# Designing a helical minibinder against Cmr5

The target was the CRISPR type III-B/RAMP module-associated protein Cmr5 from an Anaerolineales bacterium.

Target sequence: MKTAEAESNQAIFLQQQIDLYTEELVEMADKTLSEARMKKIVKDRNGLKTAQLNNLLGVAQESPSVAPIRNWVHFQMGRRETSRAWSDSGFGEDVLNNLKEISKFAQEAVKAAFKDADITPTKKDLRETNLKMVRLYAGYLKRWFVARGGQN

Starting binder: HFSFSRRTLKEALRVLEKKQKATRQFMQAIRKYLQKAKRELRAIDRSAKSKSKKGKRERKSLRDRIRNLEAGLAEYREEFRRLQQAEELIEALL

Co-folded model of the target and the binder:
């Protein structure tokens, strides 16, 4: 049985566990848009642009789960106008693989946050945690892109 | 009757430390690319191609990139200051 105070404290604990993955998510984004990949991707006329990362962030912020985000990435990989940036470079495949890894981070964060709790985590807790971490990852991708000379 | 445990406040400090580290890394990367772009701009200004159509386009692109990087650096400096302020407040509660 949950109380309002126990639910409020649990949300704080979960957010702290999410934020403790900051370094892992930043490093994951670092590797996804490494300096080496940026050199290839930025020079291509049909390469990755800031607008495409803004679109990823928009989809991540509007989506109710990770599945539409994964689908959107697959779409970029197959679309003629964007496939050079997302498929030929390996960027899209790395993003998709990282979404799988972030799902594991979300499971660990929920497990850690509820370790000593009288409250059992729900499927909604896991889905929302996964989404929050994917949104953080997408944001860090944009930060690295801009920091490494990414173009509008 | 709302209160934060010492454990919760210490976890908040750990979180802020990780976020400060990440913000510092982004600032370091921006500074590296900002200096590179400025060096490239100076190289174009010294070359004969500075007067060509291609050279003028490269100069404009570099100037836009420098402006973008300077704006990003300012944003991250402000973020870093806010994280430091939050850290000081939490430390005062401990």
């Amino acid at each position: 049985m949950k109380t309002a105070e126990a639910e409020s404290n649990q949300a704080i604990f979960l957010q702290q566990q999410i934020d403790l993955y900051t370094e892992e998510l930043v490093e994951m984004a670092d590797k996804t848009l490494s300096e080496a990949r940026m050199k290839k991707i930025v020079k291509d006329r049909n390469g990755l642009k800031t607008a495409q990362l803004n679109n990823l962030l928009g989809v991540a912020q509007e989506s109710p789960s990770v599945a539409p985000i994964r689908n959107w990435v697959h779409f970029q990989m197959g679309r003629r106008e964007t496939s050079r940036a997302w498929s030929d470079s390996g960027f899209g495949e790395d993003v998709l693989n990282n979404l799988k890894e972030i799902s594991k981070f979300a499971q660990e964060a929920v497990k850690a946050a509820f370790k000593d709790a009288d409250i059992t985590p729900t499927k909604k807790d896991l889905r929302e945690t996964n989404l929050k971490m994917v949104r953080l990852y997408a944001g860090y991708l944009k930060r690295w892109f801009v920091a490494r000379g990414g173009q509008n | 009757h709302f209160s934060f445990s010492r454990r919760t406040l210490k976890e908040a400090l750990r979180v802020l430390e990780k976020k400060q580290k990440a913000t510092r890394q982004f600032m370091q990367a921006i500074r590296k690319y900002l200096q590179k772009a400025k060096r490239e701009l100076r190289a174009i200004d010294r070359s004969a191609k500075s007067k060509s159509k291609k050279g003028k386009r490269e100069r404009k692109s570099l100037r836009d990139r420098i402006r973008n990087l300077e704006a990003g650096l300012a944003e991250y400096r402000e973020e870093f200051r806010r994280l430091q302020q939050a850290e000081e407040l939490i430390e005062a509660l401990l």

Nothing here was measured: every structure and every effect on binding is a prediction.

## 1. Thr8 to Val, Arg65 to Leu

With Thr8 changed to Val and Arg65 to Leu, the modelled interface was more stable. Val8, in the binder's first helix, kept the backbone hydrogen bond to target Gln16 and added packing against target Phe13. In the second helix, Leu65 settled on target Gly149, which the arginine had only grazed. Either nonpolar contact may have helped, and this mutant became the incumbent.

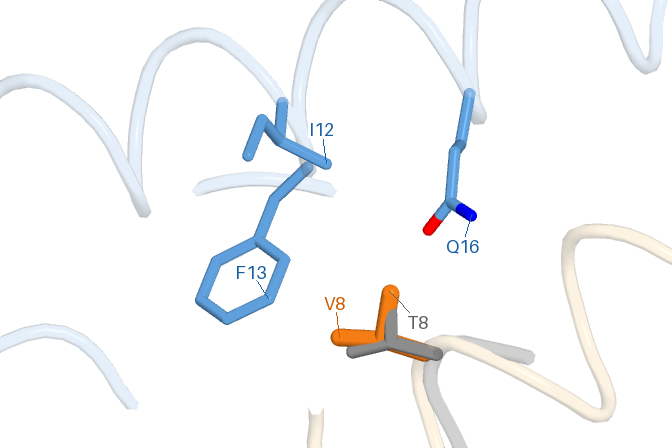
Thr8 to Val beside target Ile12, Phe13 and Gln16, with the old side chain gray, the new one orange and target residues blue. In every panel, a dashed line is a polar contact in that particular model; only those that persist from model to model count as bonds in the text.

## 2. Ala22 to Val, Ser61 to Glu

The mutant carrying Ala22 to Val and Ser61 to Glu was predicted to bind about as well as the incumbent. Val22 rested against target Thr22, Glu23 and Val26, where alanine had made little contact, while neither residue at binder position 61 engaged the target steadily. The added packing brought no net gain, and neither substitution was kept.

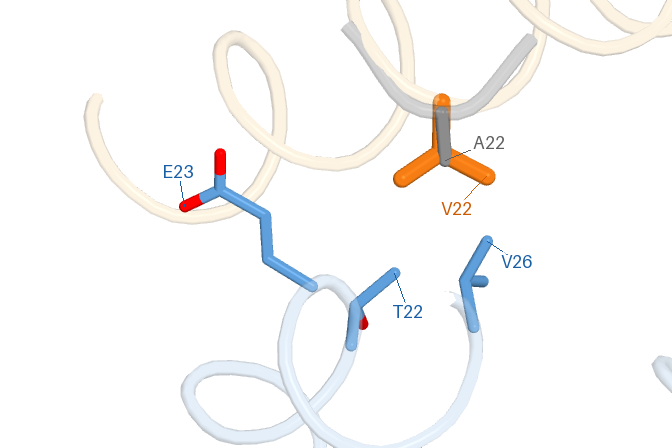
Ala22 to Val beside target Thr22, Glu23 and Val26.

## 3. Glu11 to Lys, Leu69 to Tyr

Introducing Glu11 to Lys and Leu69 to Tyr sharply lowered predicted affinity. Position 11 exchanged a hydrogen bond to target Gln17 for packing on Gln16. Tyr69 bonded to the backbone of target Gly149 but gave up the leucine's fit against Ala147, and binder Val15 and Tyr33 also lost contacts. The ring may have been too large for that spot. The incumbent stayed.

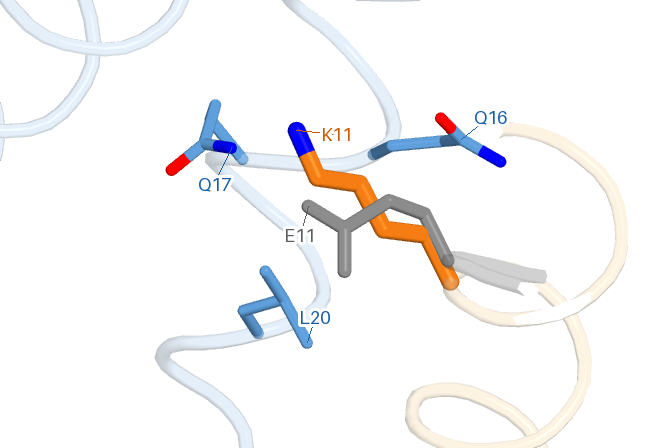
Glu11 to Lys beside target Gln16, Gln17 and Leu20.

## 4. Ala29 to Met, Leu65 to Gly, Leu69 to Arg

After Ala29 to Met, Leu65 to Gly and Leu69 to Arg, the computed interface was less stable. Met29 reached beyond target Trp144 to Ala147 and Arg148, but Gly65 had no side chain to lay on target Gly149, and Arg69 replaced packing on Ala147 with a hydrogen bond to its backbone. Losing both leucines probably outweighed the additions, and the mutant was dropped.

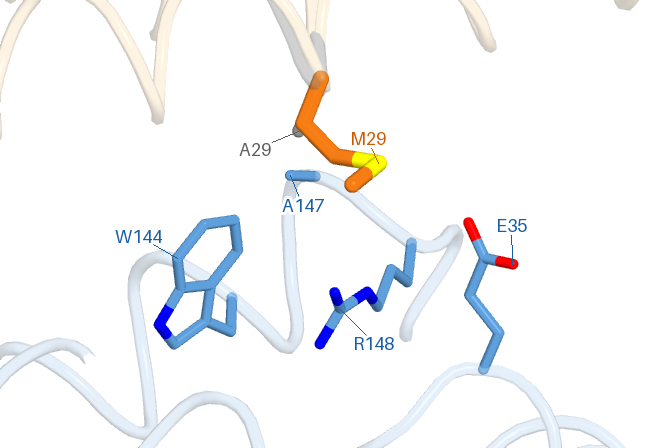
Ala29 to Met beside target Glu35, Trp144, Ala147 and Arg148.

## 5. Val8 to Met, Val15 to His, Ala22 to Leu

The mutant with Val8 to Met, Val15 to His and Ala22 to Leu looked a far worse binder in the prediction, which placed it with no confidence. All three substitutions enlarged side chains on the first helix's contact face, including Val15, which had nestled against target Gln16, Asp19 and Leu20. Crowding was a plausible cause. None was retained.

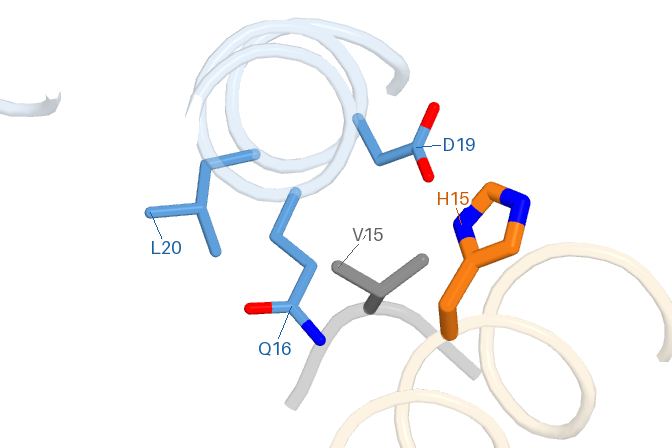
Val15 to His beside target Gln16, Asp19 and Leu20.

## 6. Ala12 to Gly, Lys19 to Tyr

Introducing Ala12 to Gly and Lys19 to Tyr reduced expected affinity. Position 12 still only brushed target Gln16. Tyr19 hydrogen-bonded to target Asp19 and reached Thr22, but the lysine's salt bridge was gone, as was binder Glu11's bond to target Gln17. A neutral hydroxyl may have compensated poorly for the charge pair, and glycine may have loosened the helix. The incumbent stood.

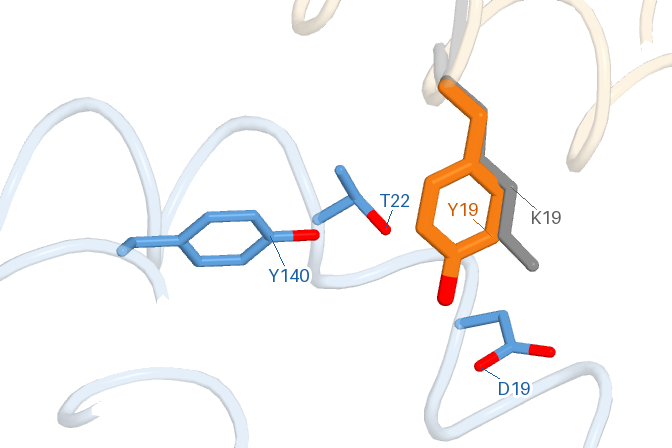
Lys19 to Tyr beside target Asp19, Thr22 and Tyr140.

## 7. Phe4 to Leu, Ala22 to Leu, Ser61 to Ala

With Phe4 to Leu, Ala22 to Leu and Ser61 to Ala, the predicted interface was far less stable. No reliable binding geometry emerged, although the original residues had made little or no contact. Leu22 was shared with mutant 5, suggesting that the space beside target Thr22 and Val26 accepted valine but nothing longer. The mutant was discarded.

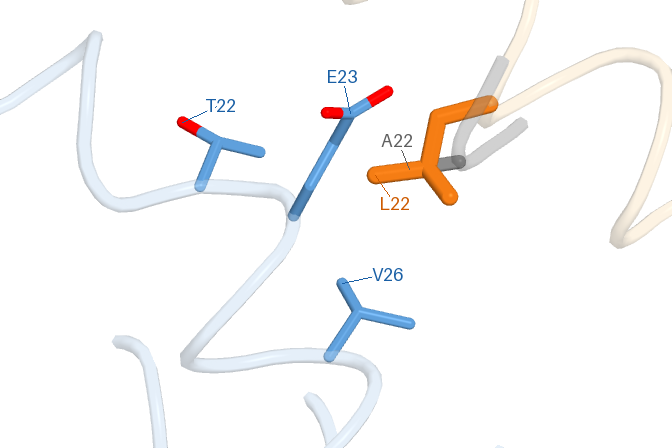
Ala22 to Leu beside target Thr22, Glu23 and Val26.

## 8. Glu11 to Phe, Phe26 to Pro, Glu79 to Tyr

The mutant combining Glu11 to Phe, Phe26 to Pro and Glu79 to Tyr was predicted to bind far worse, and its placement was uncertain. Phe26 had lain among target Val26, Tyr140, Arg143 and Trp144; proline removed that ring and probably disturbed the helix. The glutamates' links to target Gln17 and Arg143 were also forfeited, so no single cause could be assigned. The incumbent remained.

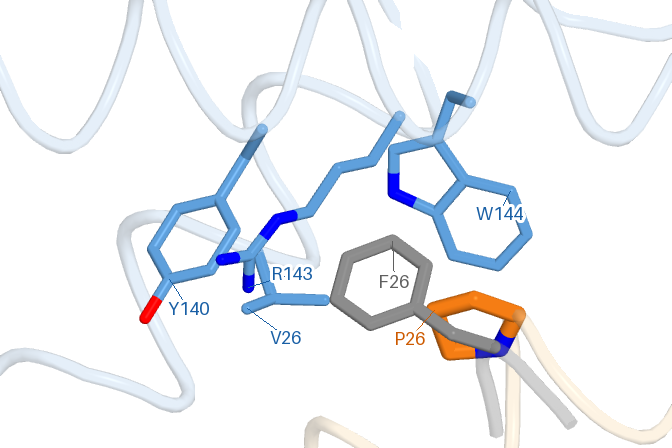
Phe26 to Pro beside target Val26, Tyr140, Arg143 and Trp144.

## 9. Phe4 to Leu, Arg7 to Ile

Introducing Phe4 to Leu and Arg7 to Ile left predicted affinity about the same. Leu4, in the N-terminal loop, traded a glancing contact with target Ile12 for packing on Phe13, while Ile7 lost the arginine's faint contact with target Asp116. Neither was adopted, but this tolerance made Leu4 an unlikely culprit in mutant 7.

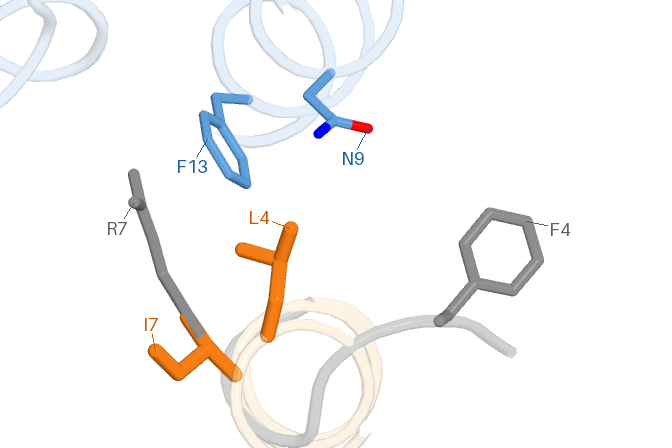
Phe4 to Leu and Arg7 to Ile near target Asn9 and Phe13, with the old binder laid onto the new pose.

## 10. Lys18 to Asn, Phe26 to Ile, Leu65 to Ser

After Lys18 to Asn, Phe26 to Ile and Leu65 to Ser, the modelled interface was much less stable. Asn18 hydrogen-bonded to the target backbone but could not preserve the salt bridge to Glu23. Ile26 held target Arg143 and Trp144 while losing Val26 and Tyr140, and Ser65 let go of target Gly149. The new contacts apparently could not offset these losses, and the mutant was set aside.

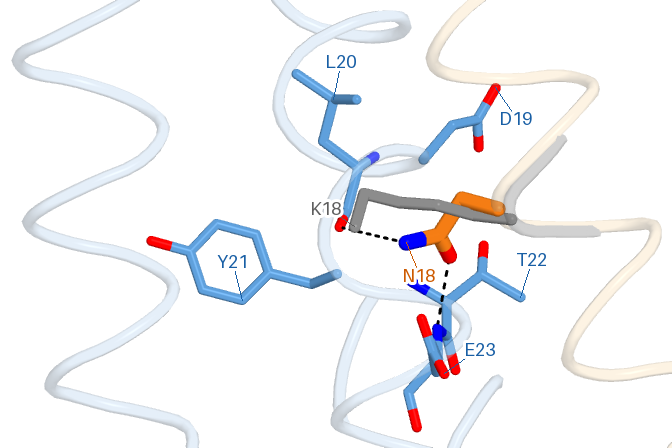
Lys18 to Asn beside target Asp19, Leu20, Tyr21, Thr22 and Glu23.

## 11. Arg14 to Tyr, Lys32 to Arg, Ser61 to Asn

The mutant with Arg14 to Tyr, Lys32 to Arg and Ser61 to Asn looked a worse binder in the model. Tyr14 still leaned on target Leu20, and Asn61 found no steady partner. Arg32 kept the positive charge yet lost the salt bridge to target Glu35, perhaps through its different geometry. Several first-helix contacts also lapsed. The incumbent was unchanged.

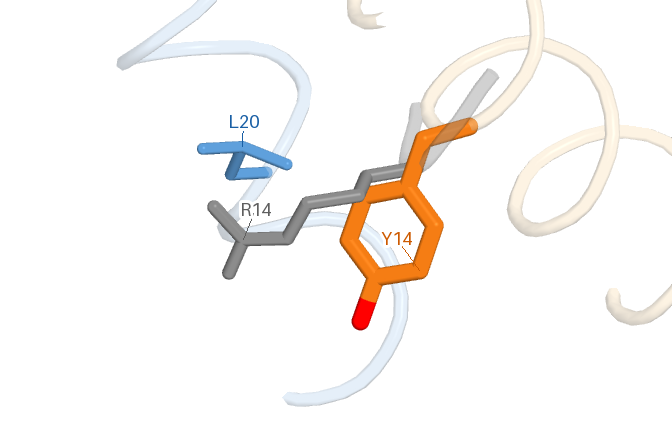
Arg14 to Tyr beside target Leu20.

## 12. Phe26 to Leu, Ala29 to Leu, Tyr76 to Trp

Introducing Phe26 to Leu, Ala29 to Leu and Tyr76 to Trp greatly lowered computed affinity. The binder shifted: Leu26 retained only target Val26, Leu29 left target Trp144, and Trp76 no longer lay on target Arg143. New salt bridges formed, but the first helix lost links to target Gln16, Leu20 and Glu23. Reshaping the central packing had probably unseated the binder, and nothing was kept.

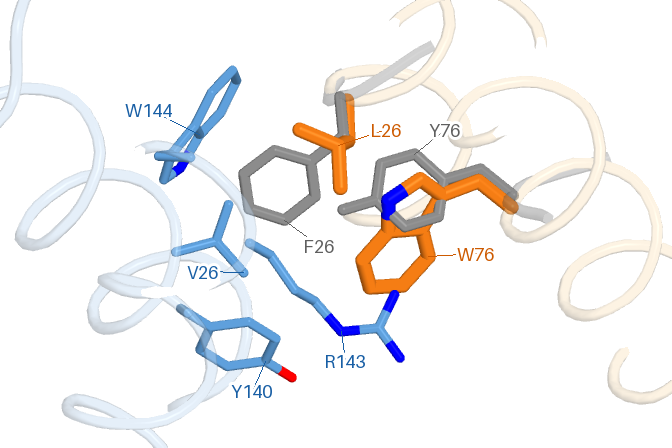
Phe26 to Leu and Tyr76 to Trp near target Val26, Tyr140, Arg143 and Trp144, with the old binder laid onto the new pose.

## 13. Ala12 to His, Val15 to Phe

With Ala12 to His and Val15 to Phe, the predicted interface was far less stable. The binder could not be positioned confidently. As in mutant 5, a ring had replaced Val15, suggesting little spare room against target Asp19 and Leu20, though His12 may also have crowded target Gln16. The incumbent stayed.

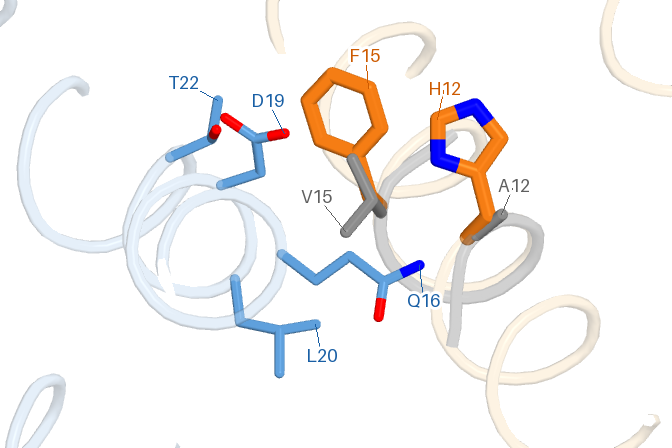
Val15 to Phe and Ala12 to His beside target Gln16, Asp19, Leu20 and Thr22.

## 14. Leu65 to Phe, Glu79 to Gln

The mutant carrying Leu65 to Phe and Glu79 to Gln was predicted to bind much worse. Phe65 still covered target Gly149, although binder Tyr33 lost its contact there. Gln79, similar in shape to glutamate but uncharged, only skimmed target Arg143. The missing salt bridge was a likely contributor, and both substitutions were dropped.

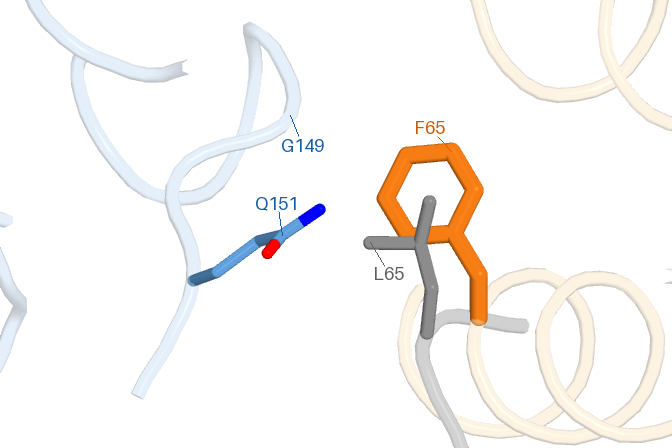
Leu65 to Phe beside target Gly149 and Gln151.

## 15. Lys10 to Glu, Glu11 to Asn, Ala22 to Val

Introducing Lys10 to Glu, Glu11 to Asn and Ala22 to Val raised predicted affinity. Position 10 remained out of steady contact. Asn11 moved the hydrogen bond from target Gln17 to Gln16 and packed there, while binder Val15 withdrew from that residue. Val22 again fitted against target Thr22, Glu23 and Val26. Since it had brought no net gain in mutant 2, the credit belonged to the combination, which became the incumbent.

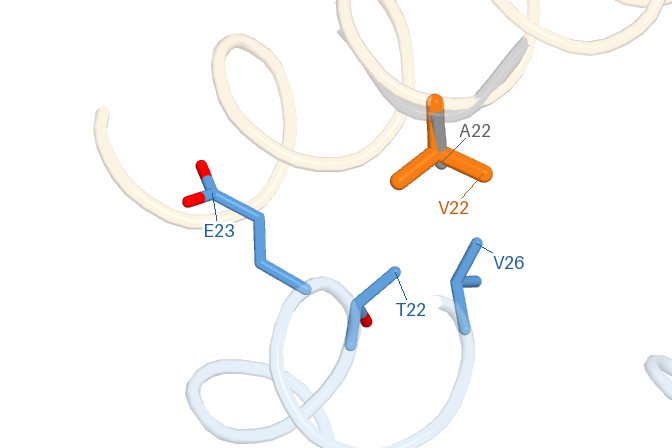
Ala22 to Val beside target Thr22, Glu23 and Val26.

## 16. Ala29 to Leu, Tyr33 to Phe

After Ala29 to Leu and Tyr33 to Phe, the computed interface was much less stable than the new incumbent's. Leu29 pressed on target Trp144 and Ala147, which alanine had only brushed. Phe33 kept target Arg148 and exchanged Gly149 for Glu35 and Ala147, while binder Lys32 lost its salt bridge to Glu35. Extra bulk or the missing hydroxyl may have disturbed this corner. Neither substitution was retained.

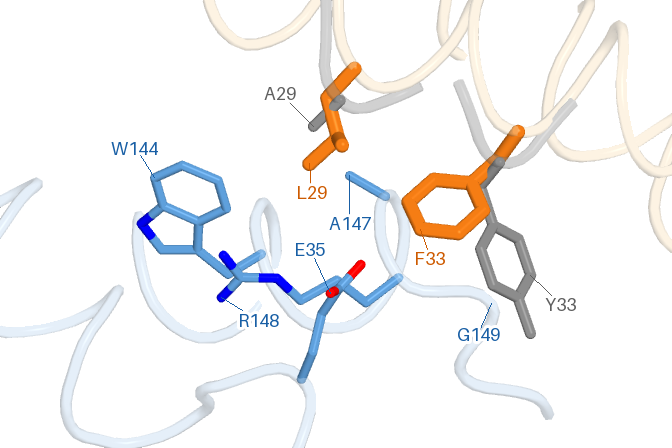
Tyr33 to Phe and Ala29 to Leu beside target Glu35, Trp144, Ala147, Arg148 and Gly149.

## 17. Arg14 to Tyr, Glu79 to His

The mutant with Arg14 to Tyr and Glu79 to His looked a far weaker binder in the prediction. Tyr14 stayed on target Leu20, but His79 made no lasting contact with target Arg143, again pointing to the value of an acid there. Binder Lys18 and Leu69 also came away from target Leu20 and Ala147, respectively. The incumbent stood.

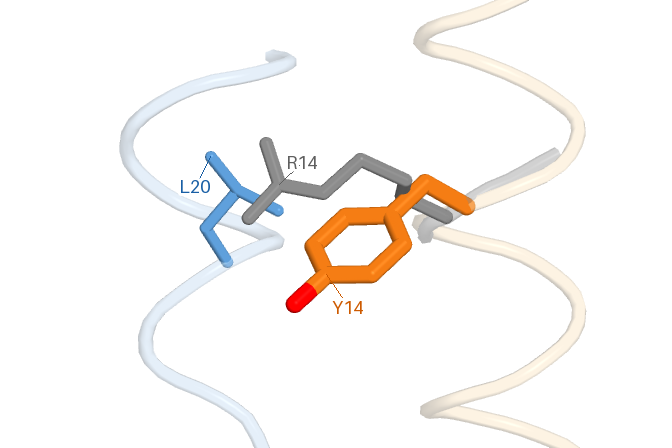
Arg14 to Tyr beside target Leu20.

## The final design and what the target wants

Mutant 15 was the best overall, with a confidently modelled interface and better predicted binding than the start. It carried Thr8 to Val, Lys10 to Glu, Glu11 to Asn, Ala22 to Val and Arg65 to Leu.

Final binder: HFSFSRRVLENALRVLEKKQKVTRQFMQAIRKYLQKAKRELRAIDRSAKSKSKKGKRERKSLRDLIRNLEAGLAEYREEFRRLQQAEELIEALL

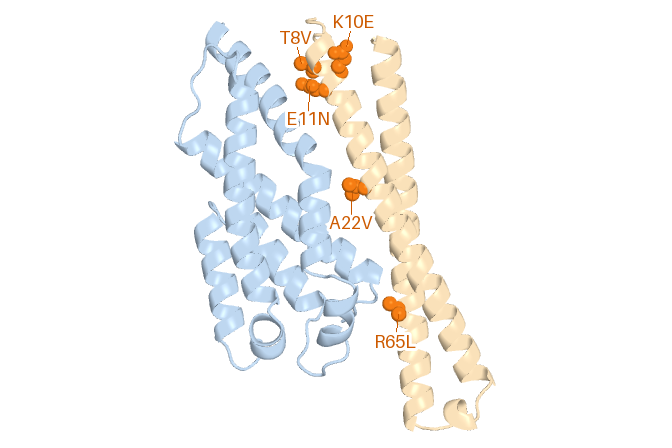
The final complex, with the target pale blue, the binder pale orange and side chains that differ from the start as orange spheres.

No substitution was tested alone, so these preferences are inferences. The predictions favored an aromatic Phe26 against target Val26, Tyr140, Arg143 and Trp144, with binder Tyr76 and an acidic Glu79 also engaging Arg143. They favored compact valines at binder positions 8, 15 and 22, and accommodated a small polar Asn11 beside target Gln16. Binder Leu65, Leu69 and Tyr33 covered the target's Ala147 to Gly149 stretch, while Lys18 and Lys21 paired with target Glu23, Lys19 with Asp19 and Lys32 with Glu35.

The predictions argued against replacing Phe26, removing the charge at 79, putting rings at 14 or 15, exceeding valine at 22, enlarging Ala29, or trading the second helix's contact leucines and the existing salt bridges for new hydrogen bonds.